Redesigning an antibody Fv against an ABC transporter ATPase

The target was an ABC transporter ATPase from Schleiferia thermophila, possibly a single domain of it: MYAPFNEMKDSSRIWIFQSDKTLNDADLDKISEKLYNFCQNWTAHGKPLLASFAIFFDRFIVLAVDESFNQLSGCAIDASVRVLNQLEKECDIILFDRFQVAYRNGNAIVGCNLQTFKRLIKDGEIGLETLVFNNVLHTKKDLESKWIVPVKNSWHFQYIK

The starting Fv, numbered sequentially along each chain, was: VH: DVKLQESGGGLVQPGGSLKLSCAASGFKKSHGATSWVRQTPEKRLEWVAYIFVPDSTTYYPDTVKGRFTISRDNAKNTLYLQMNSLKEDTAMYYCARYTGRTFWTASMRVWGAGTTVTVSS VL: DIQMTQSPSSLSASLGGKVTITCKASQDFYFSLAWYQHKPGKGPRLLIHYSDNQKPGIPSRFSGSGSGRDYSFSISNLEPEDIATYYCLQVFSGPTFGGGTKLEIK

Folding the sequences together gives this model.
Amino acid sequence: MYAPFNEMKDSSRIWIFQSDKTLNDADLDKISEKLYNFCQNWTAHGKPLLASFAIFFDRFIVLAVDESFNQLSGCAIDASVRVLNQLEKECDIILFDRFQVAYRNGNAIVGCNLQTFKRLIKDGEIGLETLVFNNVLHTKKDLESKWIVPVKNSWHFQYIK
Amino acid sequence: DVKLQESGGGLVQPGGSLKLSCAASGFKKSHGATSWVRQTPEKRLEWVAYIFVPDSTTYYPDTVKGRFTISRDNAKNTLYLQMNSLKEDTAMYYCARYTGRTFWTASMRVWGAGTTVTVSS
Amino acid sequence: DIQMTQSPSSLSASLGGKVTITCKASQDFYFSLAWYQHKPGKGPRLLIHYSDNQKPGIPSRFSGSGSGRDYSFSISNLEPEDIATYYCLQVFSGPTFGGGTKLEIK
Repeated sequence: MYAPFNEMKDSSRIWIFQSDKTLNDADLDKISEKLYNFCQNWTAHGKPLLASFAIFFDRFIVLAVDESFNQLSGCAIDASVRVLNQLEKECDIILFDRFQVAYRNGNAIVGCNLQTFKRLIKDGEIGLETLVFNNVLHTKKDLESKWIVPVKNSWHFQYIK
Repeated sequence: DVKLQESGGGLVQPGGSLKLSCAASGFKKSHGATSWVRQTPEKRLEWVAYIFVPDSTTYYPDTVKGRFTISRDNAKNTLYLQMNSLKEDTAMYYCARYTGRTFWTASMRVWGAGTTVTVSS
Repeated sequence: DIQMTQSPSSLSASLGGKVTITCKASQDFYFSLAWYQHKPGKGPRLLIHYSDNQKPGIPSRFSGSGSGRDYSFSISNLEPEDIATYYCLQVFSGPTFGGGTKLEIK
């Protein structure tokens, strides 16, 4: 059962999926249509899940579920992975690369793999105050204050040496 | 090239009704979300109606709720704004289409040139 | 509803100069801010949407910054075609616009 993202409780459980590419308008349309339909039909324990999605910065797909309405199941999680895998194929993107990193460079949002990120640190292009995307958040509430943070305040800090 | 064109504006008396149209061209699908936005004589921009086309869910601000109705004709690829009980509603009315087919977080990228509504006795 | 307080209401600046417009929100709105240019006889034109990367076809002299509830928009190297009214907009919920800023070039 779909609800608009702004109507989901702050306690809603979230997952953030980073695309390896900037999503163009055609990709945004395909992803939005498929995820809207998925959320409308998404169930666990024989009951609807109260769910939503959002797309931020033409790069991040966020799924949200209000577990106080109905709890997730292993099958429900598997269904979400399958729909995201279909989007990967249809849009020719990668959403499940745990070594993808994103940071702000002025107004731009730059995605790169972890090896490139480490090289940029070594070259002095990324430092302690560089804003990075912490994609391992658990709740909708955390998106506002904990998603885009300086390197020094994120798990990325381990790569500053 | 995507284009939107509003029509149906004009002069109407207080308490009267008017129906605006928003025709879309340059793409075969009119999926996603569309809003009606008006510019008042004071040059303020105000959102007045929203439709999420796939399920026809609609939203309105309190200033027009119960008086304005947004609707769609899928066969004509056209959206409508029915305006009833007109009062302080003089403005240039625009339709605007969202990117990404979500309710929110997307930008209104494509706008028409507008149609003028004047409410005068 | 989320209120957007835009300032200043008008600006006058010289060609080649720089101007800055600010917008402040009454509530959190999860990066869902946009900046529009509006000229008479035309529909508003989207310049910047903070939840997106900068779009092709928008000059780099238009820039945005900010976080939380406080955002700024700047135009550098002002050109005659920049004479317009500029609006901020939140799109997290029912859209609400700032009051607008009329830019004149002297």

All structures and effects on binding were computed, not measured.

Round 1 combined VL Asp28Gly + Phe31Ile, and the modelled interaction became far weaker. VL Phe31 had rested against target Phe57, Trp147 and Ile148, while VL Asp28 had sat near the like charge of target Glu144. The variant could not be placed on the target with confidence, so no new contacts could be read. Losing the ring probably outweighed any relief of repulsion, although the two effects were not separated.

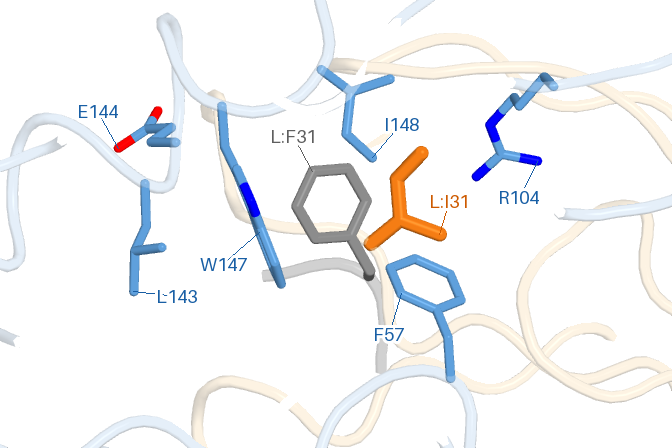
VL Phe31Ile near target Phe57, Trp147 and Ile148, with the old side chain gray, the new one orange and the target blue. Throughout, dashed lines are the polar contacts of just the one model drawn; the text goes by what most predictions agree on, which may be fewer bonds.

In round 2, VL Phe31Leu alone scored far below the starting design, again without a reliable binding mode. Leucine, like isoleucine, is hydrophobic but lacks a broad, flat face. The patch around target Phe57 and Trp147 therefore seemed to need the size or shape of an aromatic ring. The starting Fv remained the working design.

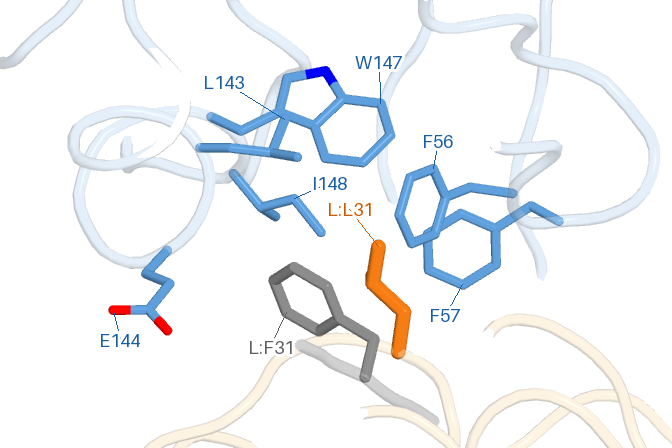
VL Phe31Leu beside target Phe57, Trp147 and Ile148.

Round 3 introduced VH Tyr59His + Thr99Asn, which came out behind in the prediction. VH Thr99 had lain against target Asp25 and Leu28, whereas asparagine only grazed Leu28 and Asp58. Threonine's methyl group may suit a leucine neighbor better than an amide does. VH His59 also lost tyrosine's faint contact with target Pro4 and Glu7, so either substitution could have contributed.

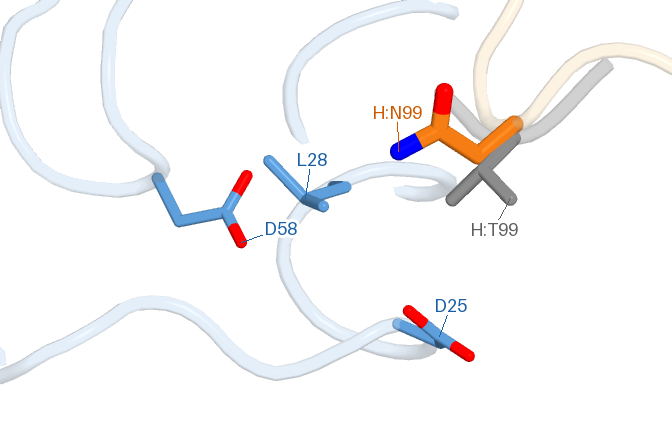
VH Thr99Asn with target Asp25, Leu28 and Asp58.

VL Asp52Asn + Phe92Ser, in round 4, was inferior by the score. VL Asn52 formed a hydrogen bond to target Arg104 where aspartate had made no lasting contact, but the small VL Ser92 gave up the ring's contact with target Asn6. The salt bridge from VH Arg101 to target Glu33 also disappeared. The new hydrogen bond apparently could not cover these losses.

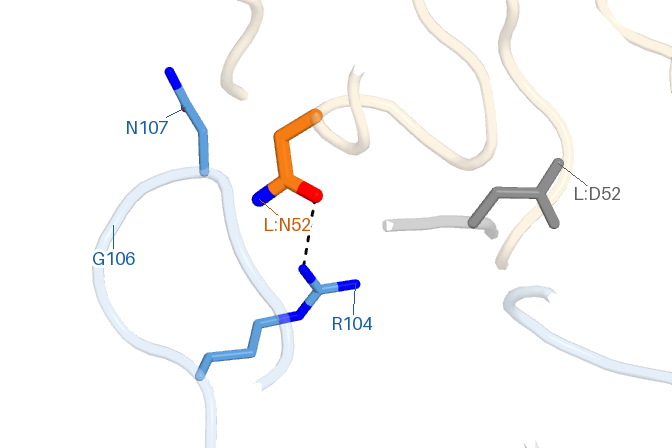
VL Asp52Asn near target Arg104 and Asn107, with the old binder overlaid on the new pose.

Round 5, VH Phe52Lys + Arg101Thr, left the modelled interaction essentially unchanged and was not adopted. VH Lys52 only brushed target Tyr36, which the phenylalanine had leaned on. VH Thr101 lacked the salt bridge to target Glu33 but made a backbone hydrogen bond to target Ser32, and VH Thr102 shifted from target Phe53 to Tyr36. This helix seemed to accept more than one arrangement of partners.

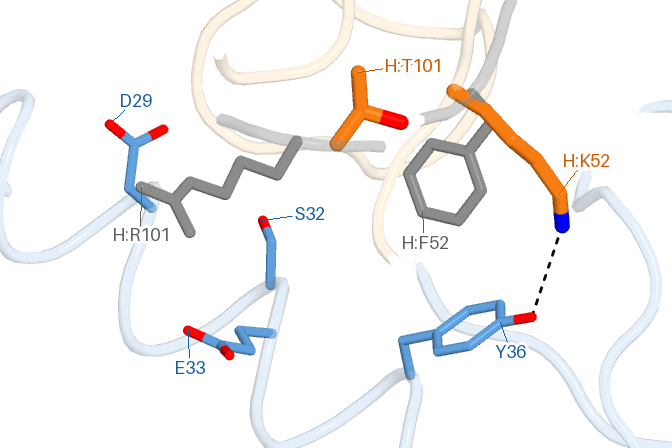
VH Phe52Lys + Arg101Thr beside target Ser32, Glu33 and Tyr36.

With VH Thr105Gln in round 6, the modelled interaction grew stronger. Threonine had touched target Phe56, while glutamine lay against target Phe5, and VL Tyr30 gained contact with target Lys140. Glutamine's longer reach plausibly let it fit better along an aromatic ring. This variant became the working design.

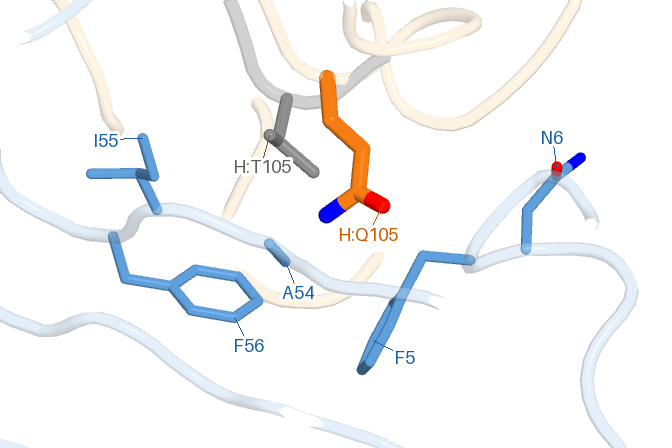
VH Thr105Gln among target Phe5, Ala54 and Phe56.

Round 7 paired VH Pro54Tyr + VL Phe92Ser and scored below the working design. VH Pro54 had touched target Tyr36; tyrosine also reached Ser32 and Glu33 and hydrogen-bonded to the Glu33 backbone. VL Ser92 replaced the ring's contact with target Asn6 by a backbone hydrogen bond. However, the Fv shifted, VH Gly100 lost its hydrogen bond to target Asp29, and VL Asp52 came near the like charge of target Asp58. The local gains may have cost fit elsewhere.

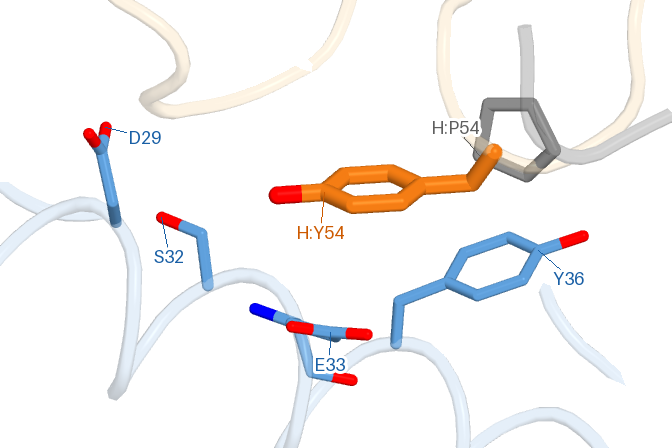
VH Pro54Tyr with target Ser32, Glu33 and Tyr36.

In round 8, VH Gly32Ser + VL Asp52Phe came out far ahead in the prediction. VL Asp52 had only skimmed target Phe57, Asn107 and Ile109, but phenylalanine settled against these and against Arg104 and Ile148. A salt bridge also formed between VH Arg97 and target Asp29. VH position 32 made no steady contact before or after, so covering a largely hydrophobic patch with a ring was the likelier cause, though an indirect effect of the serine remained possible. Both substitutions were carried forward.

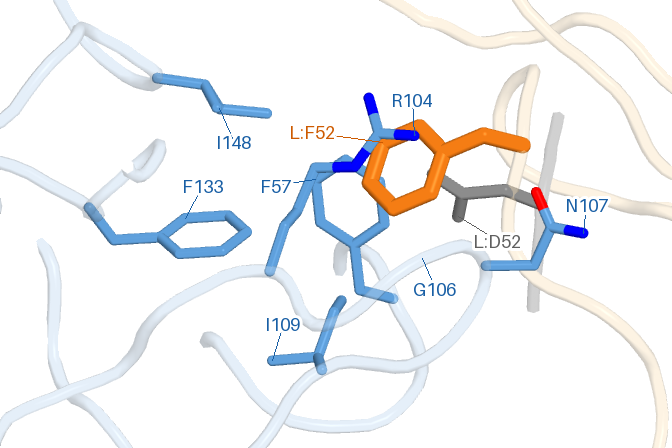
VL Asp52Phe among target Phe57, Arg104, Asn107, Ile109 and Ile148.

The substitutions of round 9, VL Phe52Leu + Ser93Asn, weakened the modelled interaction. VL Leu52 still met target Phe57 and Arg104 but no longer reached Asn107, Ile109 or Ile148. VL position 93 stayed in marginal contact with target Asn6. The likely explanation was that leucine covered too little of the patch.

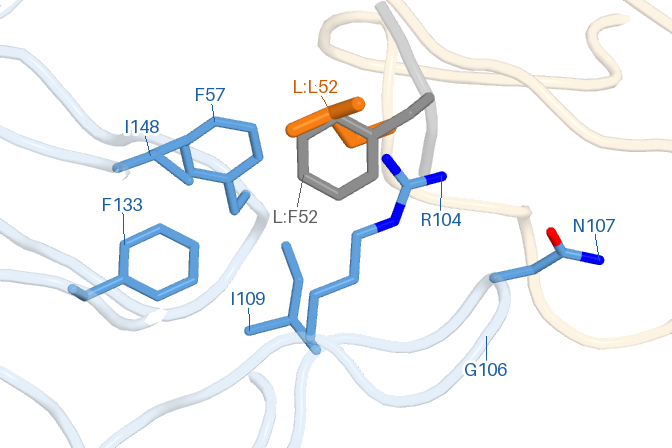
VL Phe52Leu with target Phe57, Arg104, Ile109 and Ile148.

Round 10 brought VH Phe103Met + VL Tyr30Leu, a variant superior by the score. VH Met103 preserved the contact with target Pro4. VL Leu30 gave up tyrosine's hydrogen bond to target Asp10 and its contact with Lys140, kept Leu143 and Glu144, and gained Phe5 and Phe56. A nonpolar side chain may have nested better among these rings, but neither substitution was tested alone. Both entered the working design.

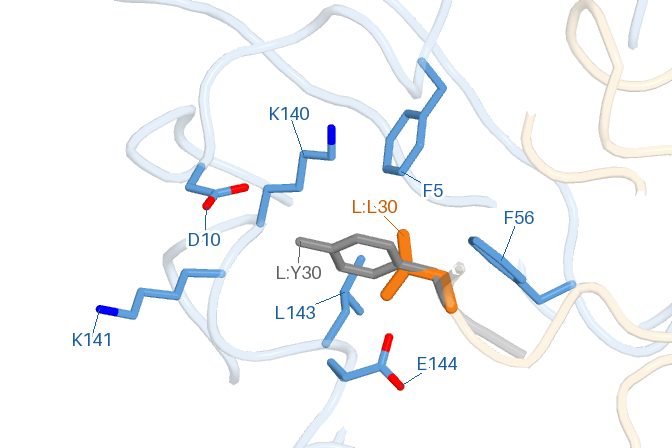
VL Tyr30Leu near target Phe5, Asp10, Phe56 and Leu143.

VL Tyr50Trp + Phe52Tyr fell behind in the prediction in round 11. VL Trp50 lay against target Ile55, Phe56 and Phe57 but lost the hydrogen bond from tyrosine to the Ile55 backbone. VL Tyr52 lost contact with target Asn107, and hydrogen bonds from VL Asn53 and Gln54 to that residue's backbone vanished too. Added bulk at either position may have disturbed the loop's fit.

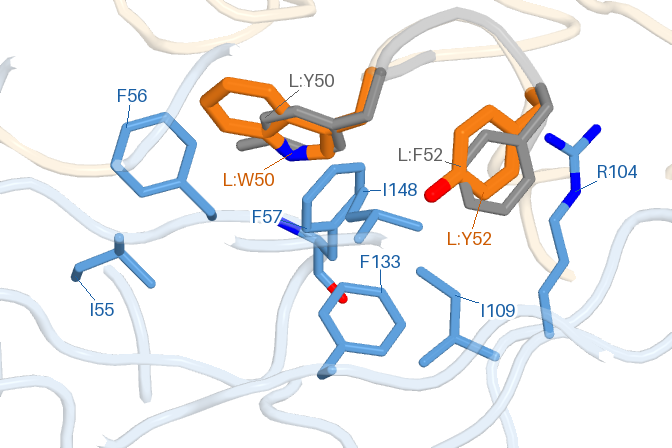
VL Tyr50Trp + Phe52Tyr beside target Ile55, Phe57, Arg104 and Ile109.

Round 12 tested VH Pro54Leu + VL Gln54Leu, which scored level with the working design and was set aside. VH Leu54 added contact with target Glu33 while keeping Tyr36. VL Leu54 retained glutamine's contact and backbone-to-backbone hydrogen bond with target Asn107, consistent with a role that depended little on the side chain.

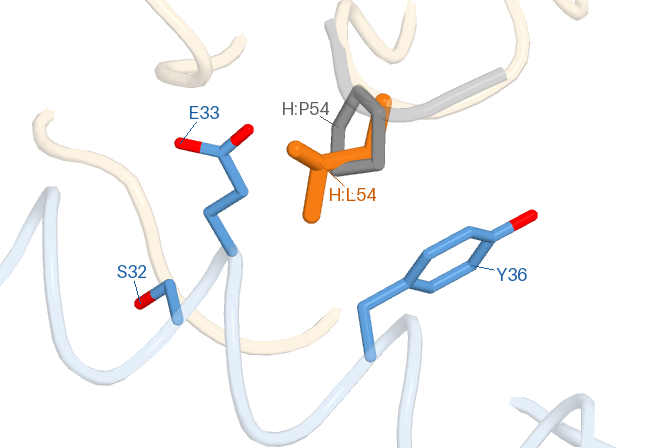
VH Pro54Leu with target Glu33 and Tyr36.

In round 13, VL Asn53Leu + Phe92Tyr scored above the working design. VL Leu53 traded asparagine's hydrogen bond to the target Asn107 backbone for nonpolar contact with Phe57, Ala108 and Ile109. VL Tyr92 kept a ring against target Asn6 and added a hydrogen bond to Lys140, which its hydroxyl could supply. Either could have helped, and both were kept.

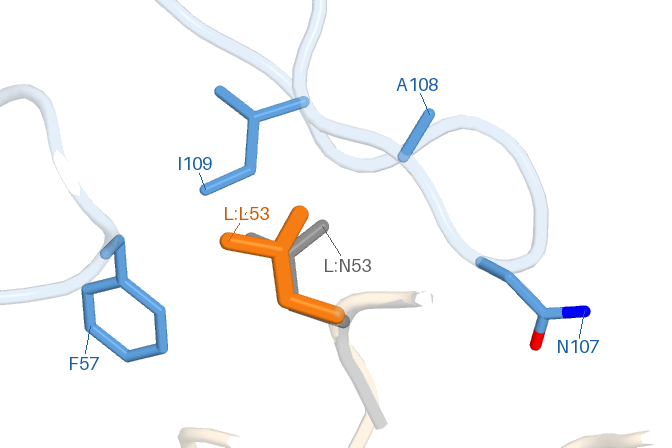
VL Asn53Leu near target Phe57, Asn107, Ala108 and Ile109.

Round 14, VH Gly100Thr + VL Tyr50Trp, produced no clear change in the modelled interaction and was not retained. VH Thr100 touched target Leu28 but lost glycine's backbone hydrogen bond to Asp29, and VL Trp50 again lacked the bond to target Ile55. The result hinted that VL Tyr52 had been the greater burden in round 11, unless the threonine compensated here.

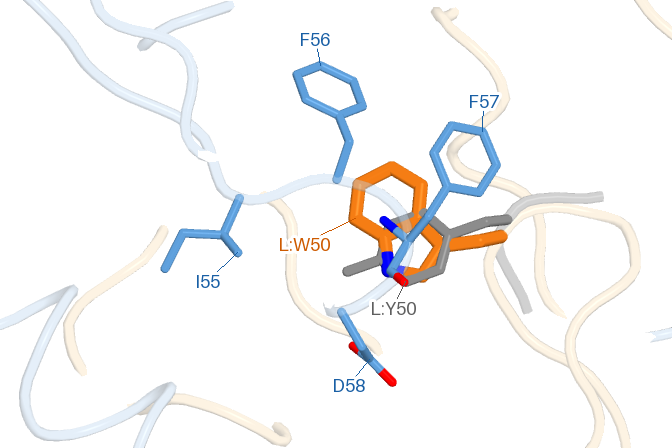
VL Tyr50Trp with target Ile55, Phe56 and Phe57.

The best design was thus that of round 13, carrying VH Gly32Ser + Phe103Met + Thr105Gln and VL Tyr30Leu + Asp52Phe + Asn53Leu + Phe92Tyr. It scored far above the start, with a confidently predicted interface.

Its sequence was: VH: DVKLQESGGGLVQPGGSLKLSCAASGFKKSHSATSWVRQTPEKRLEWVAYIFVPDSTTYYPDTVKGRFTISRDNAKNTLYLQMNSLKEDTAMYYCARYTGRTMWQASMRVWGAGTTVTVSS VL: DIQMTQSPSSLSASLGGKVTITCKASQDFLFSLAWYQHKPGKGPRLLIHYSFLQKPGIPSRFSGSGSGRDYSFSISNLEPEDIATYYCLQVYSGPTFGGGTKLEIK

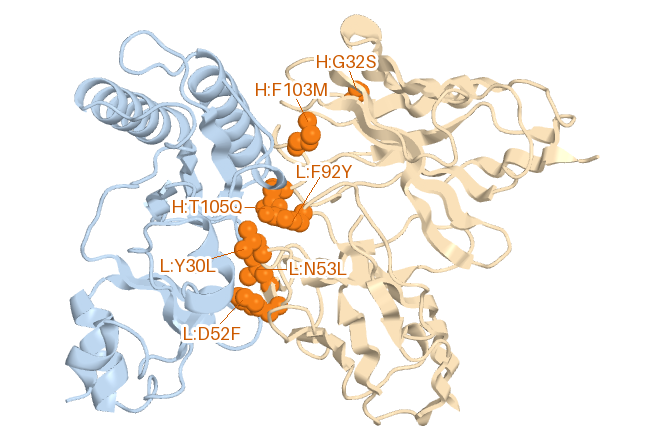
The final complex, with the target pale blue, the binder pale orange and side chains that differ from the start as orange spheres.

Overall, the predictions favored covering the hydrophobic surface around target Phe57 with phenylalanine at VL 31 and VL 52, supported by leucine at VL 53. Near target Phe5 they favored glutamine at VH 105 and, less certainly, leucine at VL 30, while a ring suited VL 92, with tyrosine reaching target Lys140. VL Tyr50 bonded to the target Ile55 backbone, and VH Arg97 and Arg109 paired with target aspartates, though these arginines were never varied. VH 52, 54 and 101 appeared more tolerant. The predictions argued most firmly against aliphatic replacements at VL 31 and, from paired substitutions only, against leucine or tyrosine at VL 52, serine at VL 92, asparagine at VH 99 and tyrosine at VH 54.